Design review of a minibinder against a Sphingobacteriaceae DUF1573 protein

The binder covers a surface of strands and adjoining loops on a DUF1573 domain-containing protein from Sphingobacteriaceae. The strands expose valine, isoleucine and tyrosine side chains, while the loops add a short threonine-rich stretch and scattered charges. All structures and outcomes here come from computation, with binding judged from predicted interfaces and never measured.

The target sequence, which may be one domain of the protein, is: MKNIILIITFFTILSQQFPTLEFDKKIYDFKKIKPNTTVTATFKLTNKSNKVPLIIYSVSTTCGCTTAKAPKIIKPSQSDFIIIKFDSRGYNGLINKDIVVITNTKNEYDKLTIKGNVSN

The starting design is a three-helix minibinder of 68 residues: DQEEIELRSETFKKAEEVAQKLDAEGKLKEARFILYGTIREAKKQRGQEEIIRRLEELLKRIEEKLNQ

Folding the sequences together gives this model.
């Protein structure tokens, strides 16, 4: 009886564990972006869990003007970076581009944003 | 490699699940956003034809709802 209770408790704890993801920021404002250039934003991600690895399933953008580079896994208590590049060719004026990050966290996804003003 | 294709397919299946939940919650623009990005990434990979088909069918249904 005592050993069965310990086994059941162990499975319950394992089945309910989610890592906690912390971003240094969720919005990056380039402010002024020169035409016909590529600008880079970096988002720092920290896995605040001391036990559960953070899995990044996908990082999605909606246009080819924005590309993302991300790690697949962030170990417990470690940090890593999502790197977003924006190509300003064909843009003039205000831009606001969202990036969606899908993870094994409890809320499953987070939204990042880059913004700026392509001028001159 | 067959193992790499299966791992990538599971990643796209997770994105499908998130989009389905957002659709059920009425968050149609968010679901569409995820599907656009996921389909784009899946098309870069070999062996993802079935998941692409499912994602595109879901996207079509969501876009029909947005046009109502």
């Amino acid at each position: 009886m005592k050993n069965i209770i310990l086994i059941i408790t162990f499975f319950t704890i394992l089945s309910q564990q989610f890592p906690t993801l912390e971003f240094d920021k969720k919005i990056y404002d380039f402010k002024k972006i020169k035409p016909n250039t590529t600008v880079t934003a970096t988002f720092k991600l920290t896995n605040k869990s001391n036990k559960v690895p953070l899995i990044i399933y996908s990082v999605s953008t909606t246009c080819g003007c924005t590309t993302a580079k991300a790690p697949k896994i962030i170990k417990p208590s470690q940090s890593d970076f999502i790197i977003i590049k924006f190509d300003s060719r064909g843009y003039n004026g205000l831009i606001n581009k969202d990036i969606v990050v899908i993870t094994n966290t409890k809320n499953e996804y987070d939204k990042l944003t880059i913004k700026g003003n392509v001028s001159n | 490699d067959q193992e790499e294709i299966e791992l990538r397919s599971e990643t796209f299946k997770k994105a499908e699940e998130v989009a389905q939940k957002l659709d059920a919650e009425g968050k149609l623009k968010e679901a569409r956003f995820i599907l656009y990005g996921t389909i784009r990434e899946a098309k870069k990979q070999r062996g993802q034809e079935e998941i692409i088909r499912r994602l595109e069918e879901l996207l079509k249904r969501i876009e029909e709802k947005l046009n109502q």

In the starting model, helix 1 of the binder runs past the target's Y57, E108 and Y109, and helix 2 rests on the target's T62, V100 and I102. Each candidate is made from, and compared with, the best design so far, called the baseline. Substitutions always refer to the binder.

The first candidate carries F33T, in helix 2, and is predicted to stabilize the complex greatly. The phenylalanine lies against the target's T62, D98, I99 and V100. The threonine keeps T62 and V100 but trades the other two for S60 and T61. Elsewhere, binder K14 reaches target I102, binder Y36 meets target T62, and binder G37 forms a backbone-to-backbone hydrogen bond with target T61. A likely reading is that the bulky ring holds the helix away from the target loop, and the small branched side chain lets it settle. This candidate becomes the baseline.

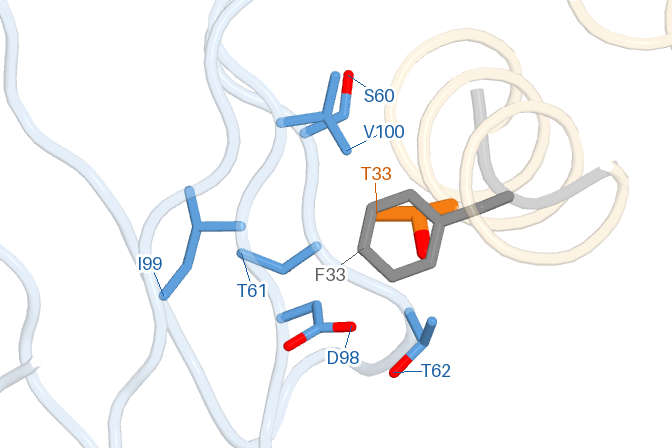
F33T near target S60, T61, T62, D98, I99 and V100, with the old side chain gray, the new one orange and the target's residues blue. In every panel, a dashed line is a polar contact in that particular model; the text goes by what most predictions agree on, which may be fewer bonds.

With V18A in helix 1, K27L in the following loop, and E30Q and R40Q in helix 2, the modelled interface deteriorates sharply. In the baseline, V18 sits on target I102, K27 grazes target Y109, and E30 lies against Y109 while forming a salt bridge with target K111. R40 hydrogen-bonds to the target's T61 and T62 and rests on C63 and G64. The candidate shrinks a hydrophobic group and removes charges along this stretch, and no reliable binding arrangement emerges. The loss cannot be assigned to any one substitution.

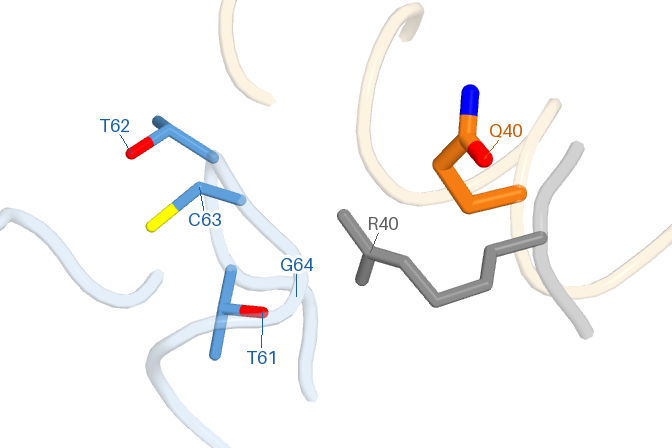
R40Q beside target T61, T62, C63 and G64.

Pairing K14A in helix 1 with R40S in helix 2 is expected to hurt badly. K14 lays its hydrocarbon stem on the target's Y57 and I102 and pairs its charged tip with target E108. Alanine is too short for either role, and serine lacks arginine's reach toward the T61 loop. The model cannot place this binder with confidence, plausibly because both helices lose a hold at once.

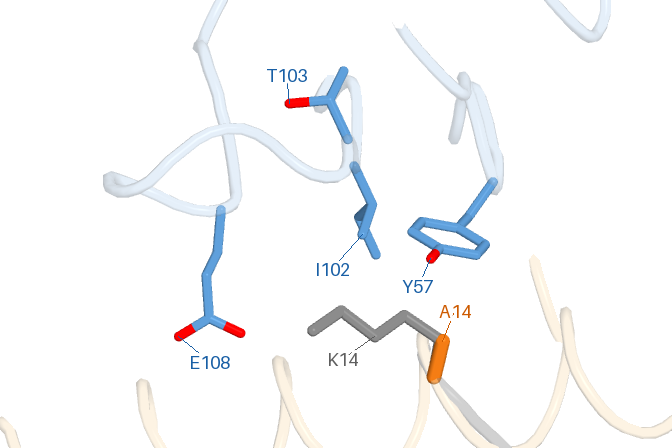
K14A, with the variant laid onto the earlier design's pose, near target Y57, I102, T103 and E108.

L22F in helix 1 and E30H in helix 2 are together predicted to be very harmful. Both new rings still contact target Y109, as the old side chains do, but the salt bridge to target K111 disappears. Binder K14 also leaves target I102, and binder R40 loses its bond to the backbone of target T62. Crowding around Y109 and the lost charge pair are both possible causes, and this candidate does not separate them.

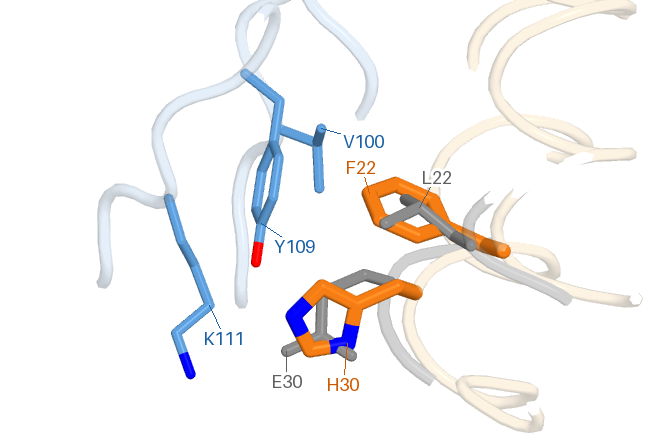
E30H and L22F with target V100, Y109 and K111.

A candidate combining K14V, T33N, I51E and E56L is predicted to destabilize the complex severely, and it yields no dependable pose. Valine cannot preserve the salt bridge from K14 to target E108, and asparagine replaces the compact threonine that fits between the target's T61 loop and V100. I51 and E56, in helix 3, have no lasting contact with the target, although changing them could disturb the binder's own fold.

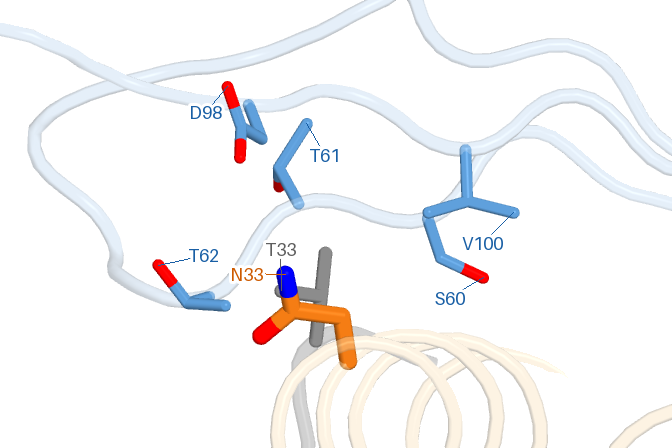
T33N among target S60, T61, T62, D98 and V100.

K21L alone, in helix 1, is expected to hurt. The lysine forms a salt bridge with target E108, whereas the leucine only brushes that residue. The backbone bond between binder G37 and target T61 is lost too. The result suggests that this position needs a positive charge, since a hydrocarbon side chain offers a carboxylate little.

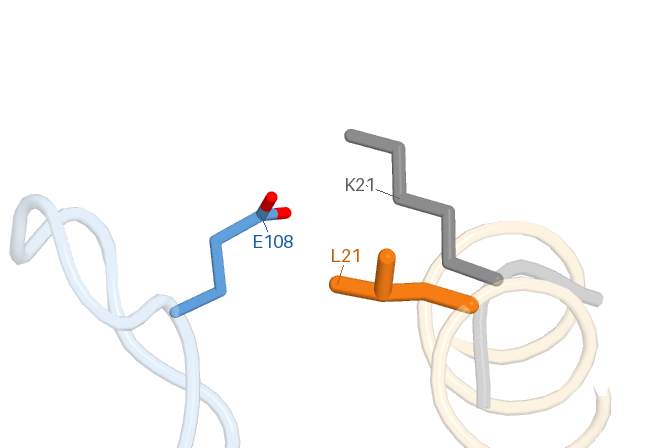
K21L next to target E108.

A15V, also in helix 1, is predicted to be harmless, with no clear benefit. The alanine just skims the target's S58 and I102, and the larger valine packs against I102. New contacts appear from binder L7, T11 and K27 to the target's K72, Y57 and Y109, respectively, while the G37 backbone bond goes. The gains and the loss appear to cancel, and the baseline keeps its alanine.

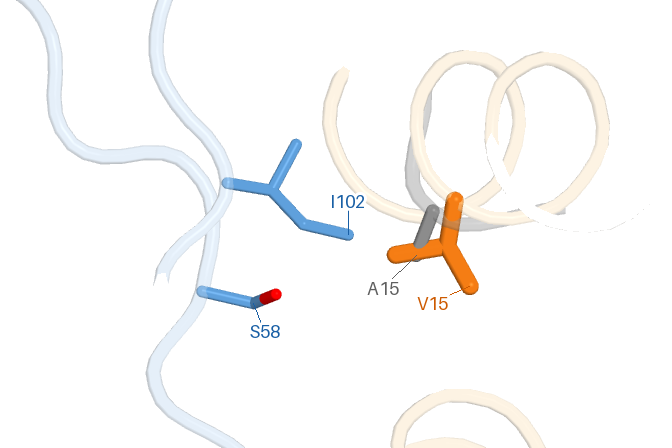
A15V with target S58 and I102.

When R40W is made alone in helix 2, the modelled interface deteriorates. Arginine's long, flexible side chain donates hydrogen bonds to target T61 and to the backbone of T61 and T62. Tryptophan, despite its size, finds no persistent contact, and binder G37 lets go of T61. Bulk apparently cannot replace well-placed hydrogen-bond donors on this loop.

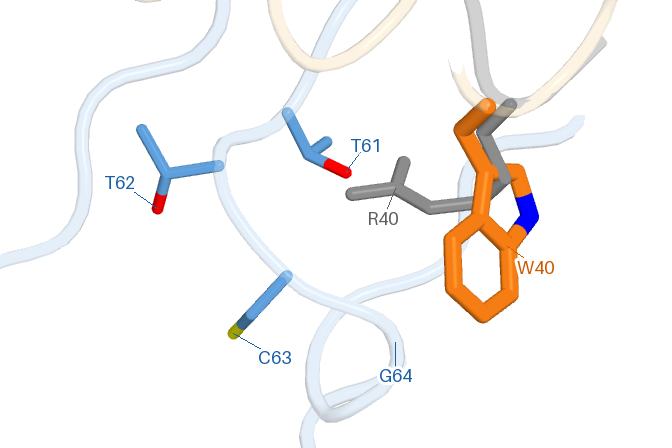
R40W beside target T61, T62, C63 and G64.

R40T puts a small polar residue at the same position and is predicted to be harmful. The threonine does not stay in touch with the target, so the arginine's hydrogen bonds and its packing on target C63 and G64 are gone. Taken with the tryptophan result, this points to a need for both reach and polar bonding. The baseline retains R40.

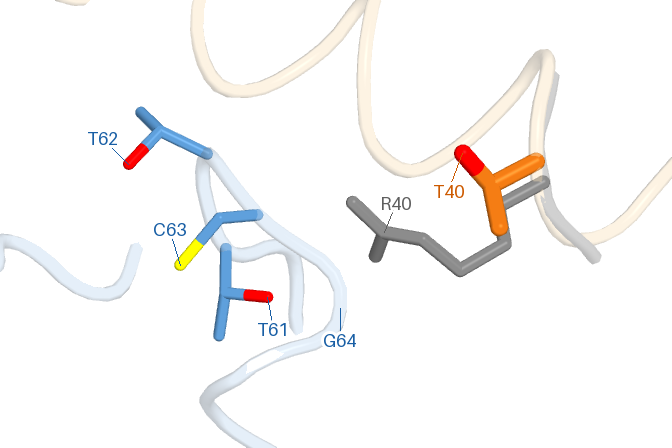
R40T beside target T61, T62, C63 and G64.

L7Y and T11G, both early in helix 1, are predicted to be helpful. The leucine has no regular partner, but the tyrosine lies against target K72 and hydrogen-bonds to the backbone of target I56. Position 11 stays at the fringe of target Y57. Binder E4 gains a salt bridge with K72 and binder V18 reaches target Y109, while binder K14 slips off target I102. The tyrosine may anchor this end of the helix, and the glycine may make room, but neither is tested alone. Both enter the baseline.

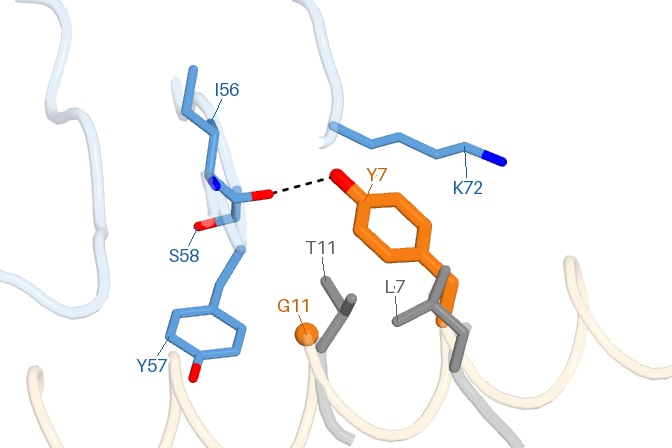
L7Y and T11G near target I56, Y57, S58 and K72.

On this baseline, K14V and T33N, without the helix 3 changes, are expected to hurt a great deal. The valine contacts the target's Y57 and I102 but gives up the salt bridge to E108. The asparagine only grazes the target's T62 and D98, abandoning threonine's fit against S60, T61 and V100. Other contacts reshuffle: binder A15, V18 and I34 find new partners, while V18 leaves target I102, binder L22 leaves target Y109, and binder E30 loses its salt bridge. The binder seems to shift into a poorer seat, and either substitution could be responsible.

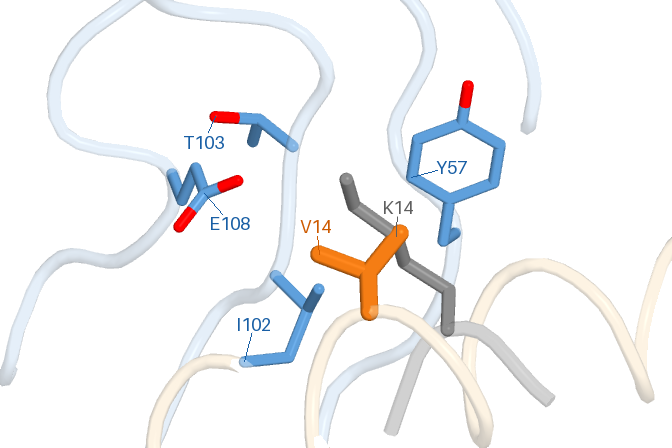
K14V with target Y57, I102, T103 and E108.

Y7L in helix 1 with E30Q in helix 2 is predicted to destabilize the complex strongly. Returning to leucine removes the tyrosine's hold on the target's I56 and K72. Glutamine loses the salt bridge to target K111 and makes only glancing contact with the target's V100 and Y109. Each position gives up an interaction without gaining a firm replacement, so both may contribute.

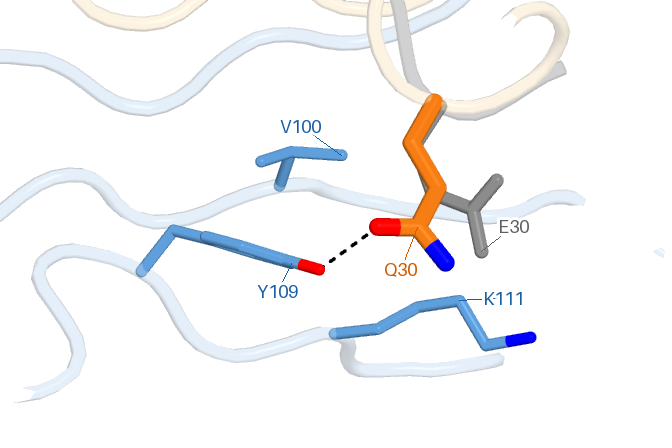
E30Q near target V100, Y109 and K111.

The modelled interface improves with S9I in helix 1, Y36F in helix 2, Q45V in the loop after it and I62V in helix 3. Only position 36 touches the target, and the phenylalanine meets the target's T61 and T62 more lightly than the tyrosine meets T62. Binder V18 loses target Y109, and binder R40 loses its bond to the T62 backbone. These contacts do not explain the gain, which might arise within the binder's own fold. All four substitutions are carried forward.

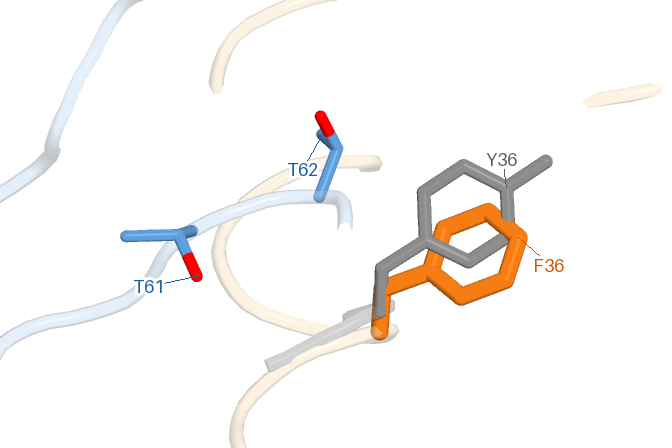
Y36F beside target T61 and T62.

Y7W and K14Q, both in helix 1, are predicted to be highly harmful. Tryptophan still rests on target K72 but lacks tyrosine's hydrogen bond to the backbone of target I56. Glutamine still rests on target Y57 but cannot form lysine's salt bridge with target E108. Because packing survives at both positions, the polar interactions probably matter, though their shares are unknown.

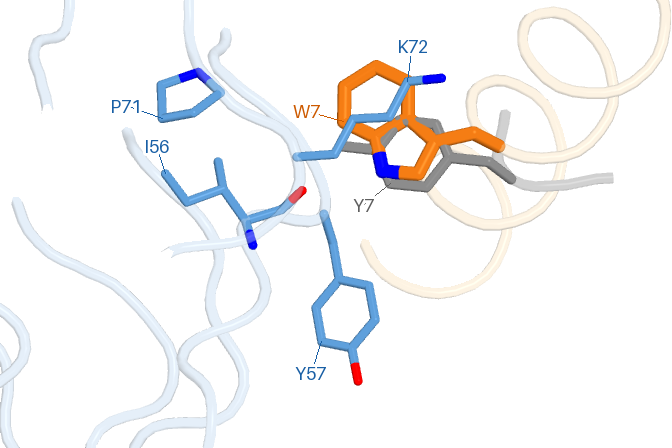
Y7W with target I56, Y57, P71 and K72.

A15G and L22Q in helix 1, joined by E30I and R40Y in helix 2, are expected to hurt severely. No trustworthy pose is found, so only the old contacts can guide interpretation. The substitutions remove a methyl group near target I102, put a polar amide where leucine meets target Y109, drop the charge paired with target K111, and replace the arginine bonded to target T61. The arginine is a reasonable suspect given its single substitutions, but it is not isolated here.

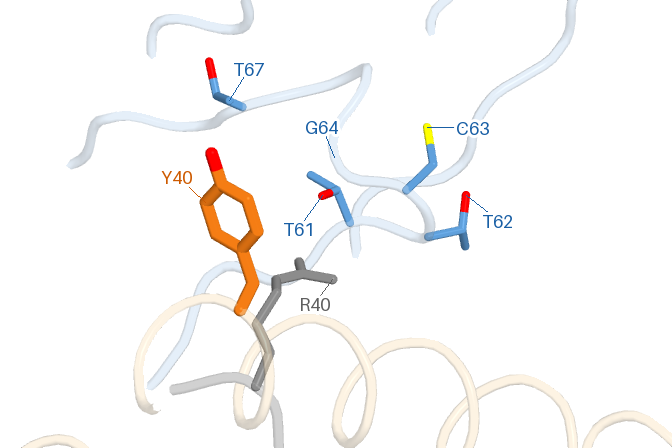
R40Y near target T61, T62, C63, G64 and T67.

E4A in helix 1 and I34S in helix 2 are predicted to destabilize the complex. Alanine loses the salt bridge to target K72. Isoleucine spans the target's hydrophobic V100 and I102, whereas the smaller, polar serine reaches only V100. Added contacts from binder K27 to target Y109 and from binder E30 to target K111 apparently fail to compensate, and the baseline is unchanged.

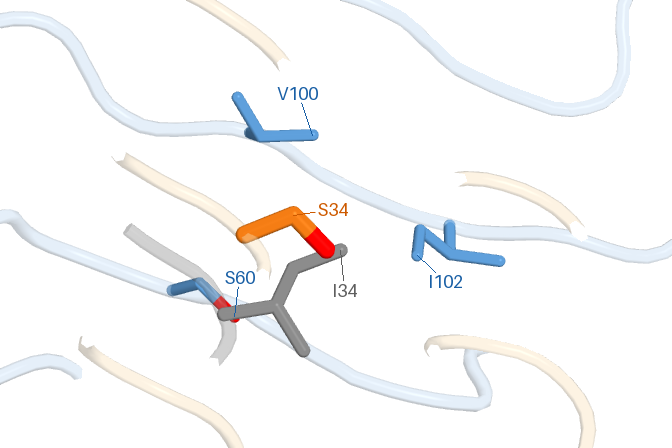
I34S with target S60, V100 and I102.

E30I in helix 2, this time with I51L in helix 3, is expected to help. The isoleucine gives up the salt bridge to target K111, keeps target Y109 and adds packing on target V100. Position 51 remains away from the interface. The salt bridge is therefore dispensable here, perhaps because isoleucine covers the hydrophobic patch as glutamine and histidine do not. That reading would put the earlier loss with E30I down to its companion substitutions, although I51L may share the credit now. Both are kept.

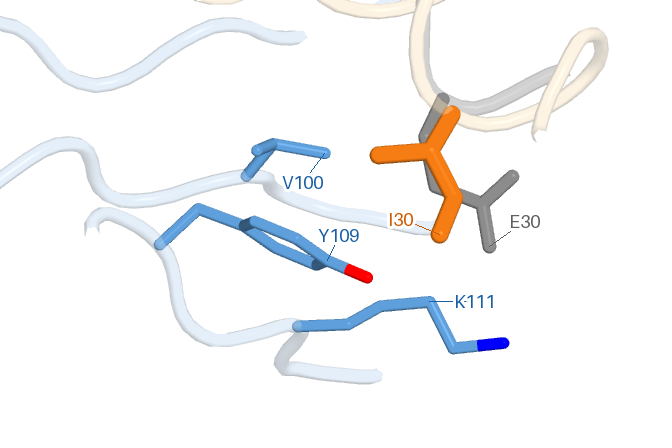
E30I near target V100, Y109 and K111.

This candidate is the best design overall. It carries L7Y, S9I, T11G, E30I, F33T, Y36F, Q45V, I51L and I62V, and its confidently modelled complex is predicted to be far more stable than the starting one.

The final sequence is: DQEEIEYRIEGFKKAEEVAQKLDAEGKLKIARTILFGTIREAKKVRGQEELIRRLEELLKRVEEKLNQ

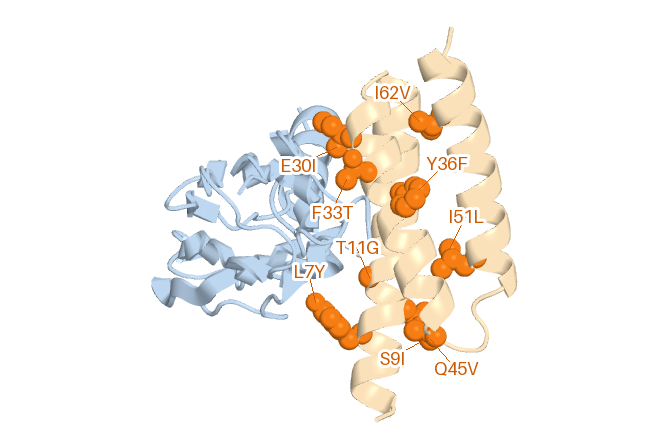
The whole final complex, with the target pale blue, the binder pale orange and the side chains that differ from the start as orange spheres.

The predictions favor a binder with a hydrophobic center and specific polar contacts around it. Binder V18, L22, I30 and I34 cover the target's V100, I102 and Y109 with medium-sized aliphatic side chains. Along the target's T61 loop, the models prefer a compact threonine at binder position 33 and an arginine at 40 for hydrogen bonding, with F36 resting on T62. A lysine at binder position 21 should face target E108. These three choices, at 21, 33 and 40, have the support of single substitutions.

From combined changes, the predictions also favor tyrosine at binder position 7 for the target's I56 backbone and K72, glutamate at 4 for K72, and lysine at 14 on target Y57, although its salt bridge to E108 is not seen in the final model. They argue against phenylalanine at 33, leucine at 21 and replacing R40. Less certainly, they discourage asparagine at 33, neutral residues at 14, small or polar residues in the hydrophobic center, and extra rings beside target Y109.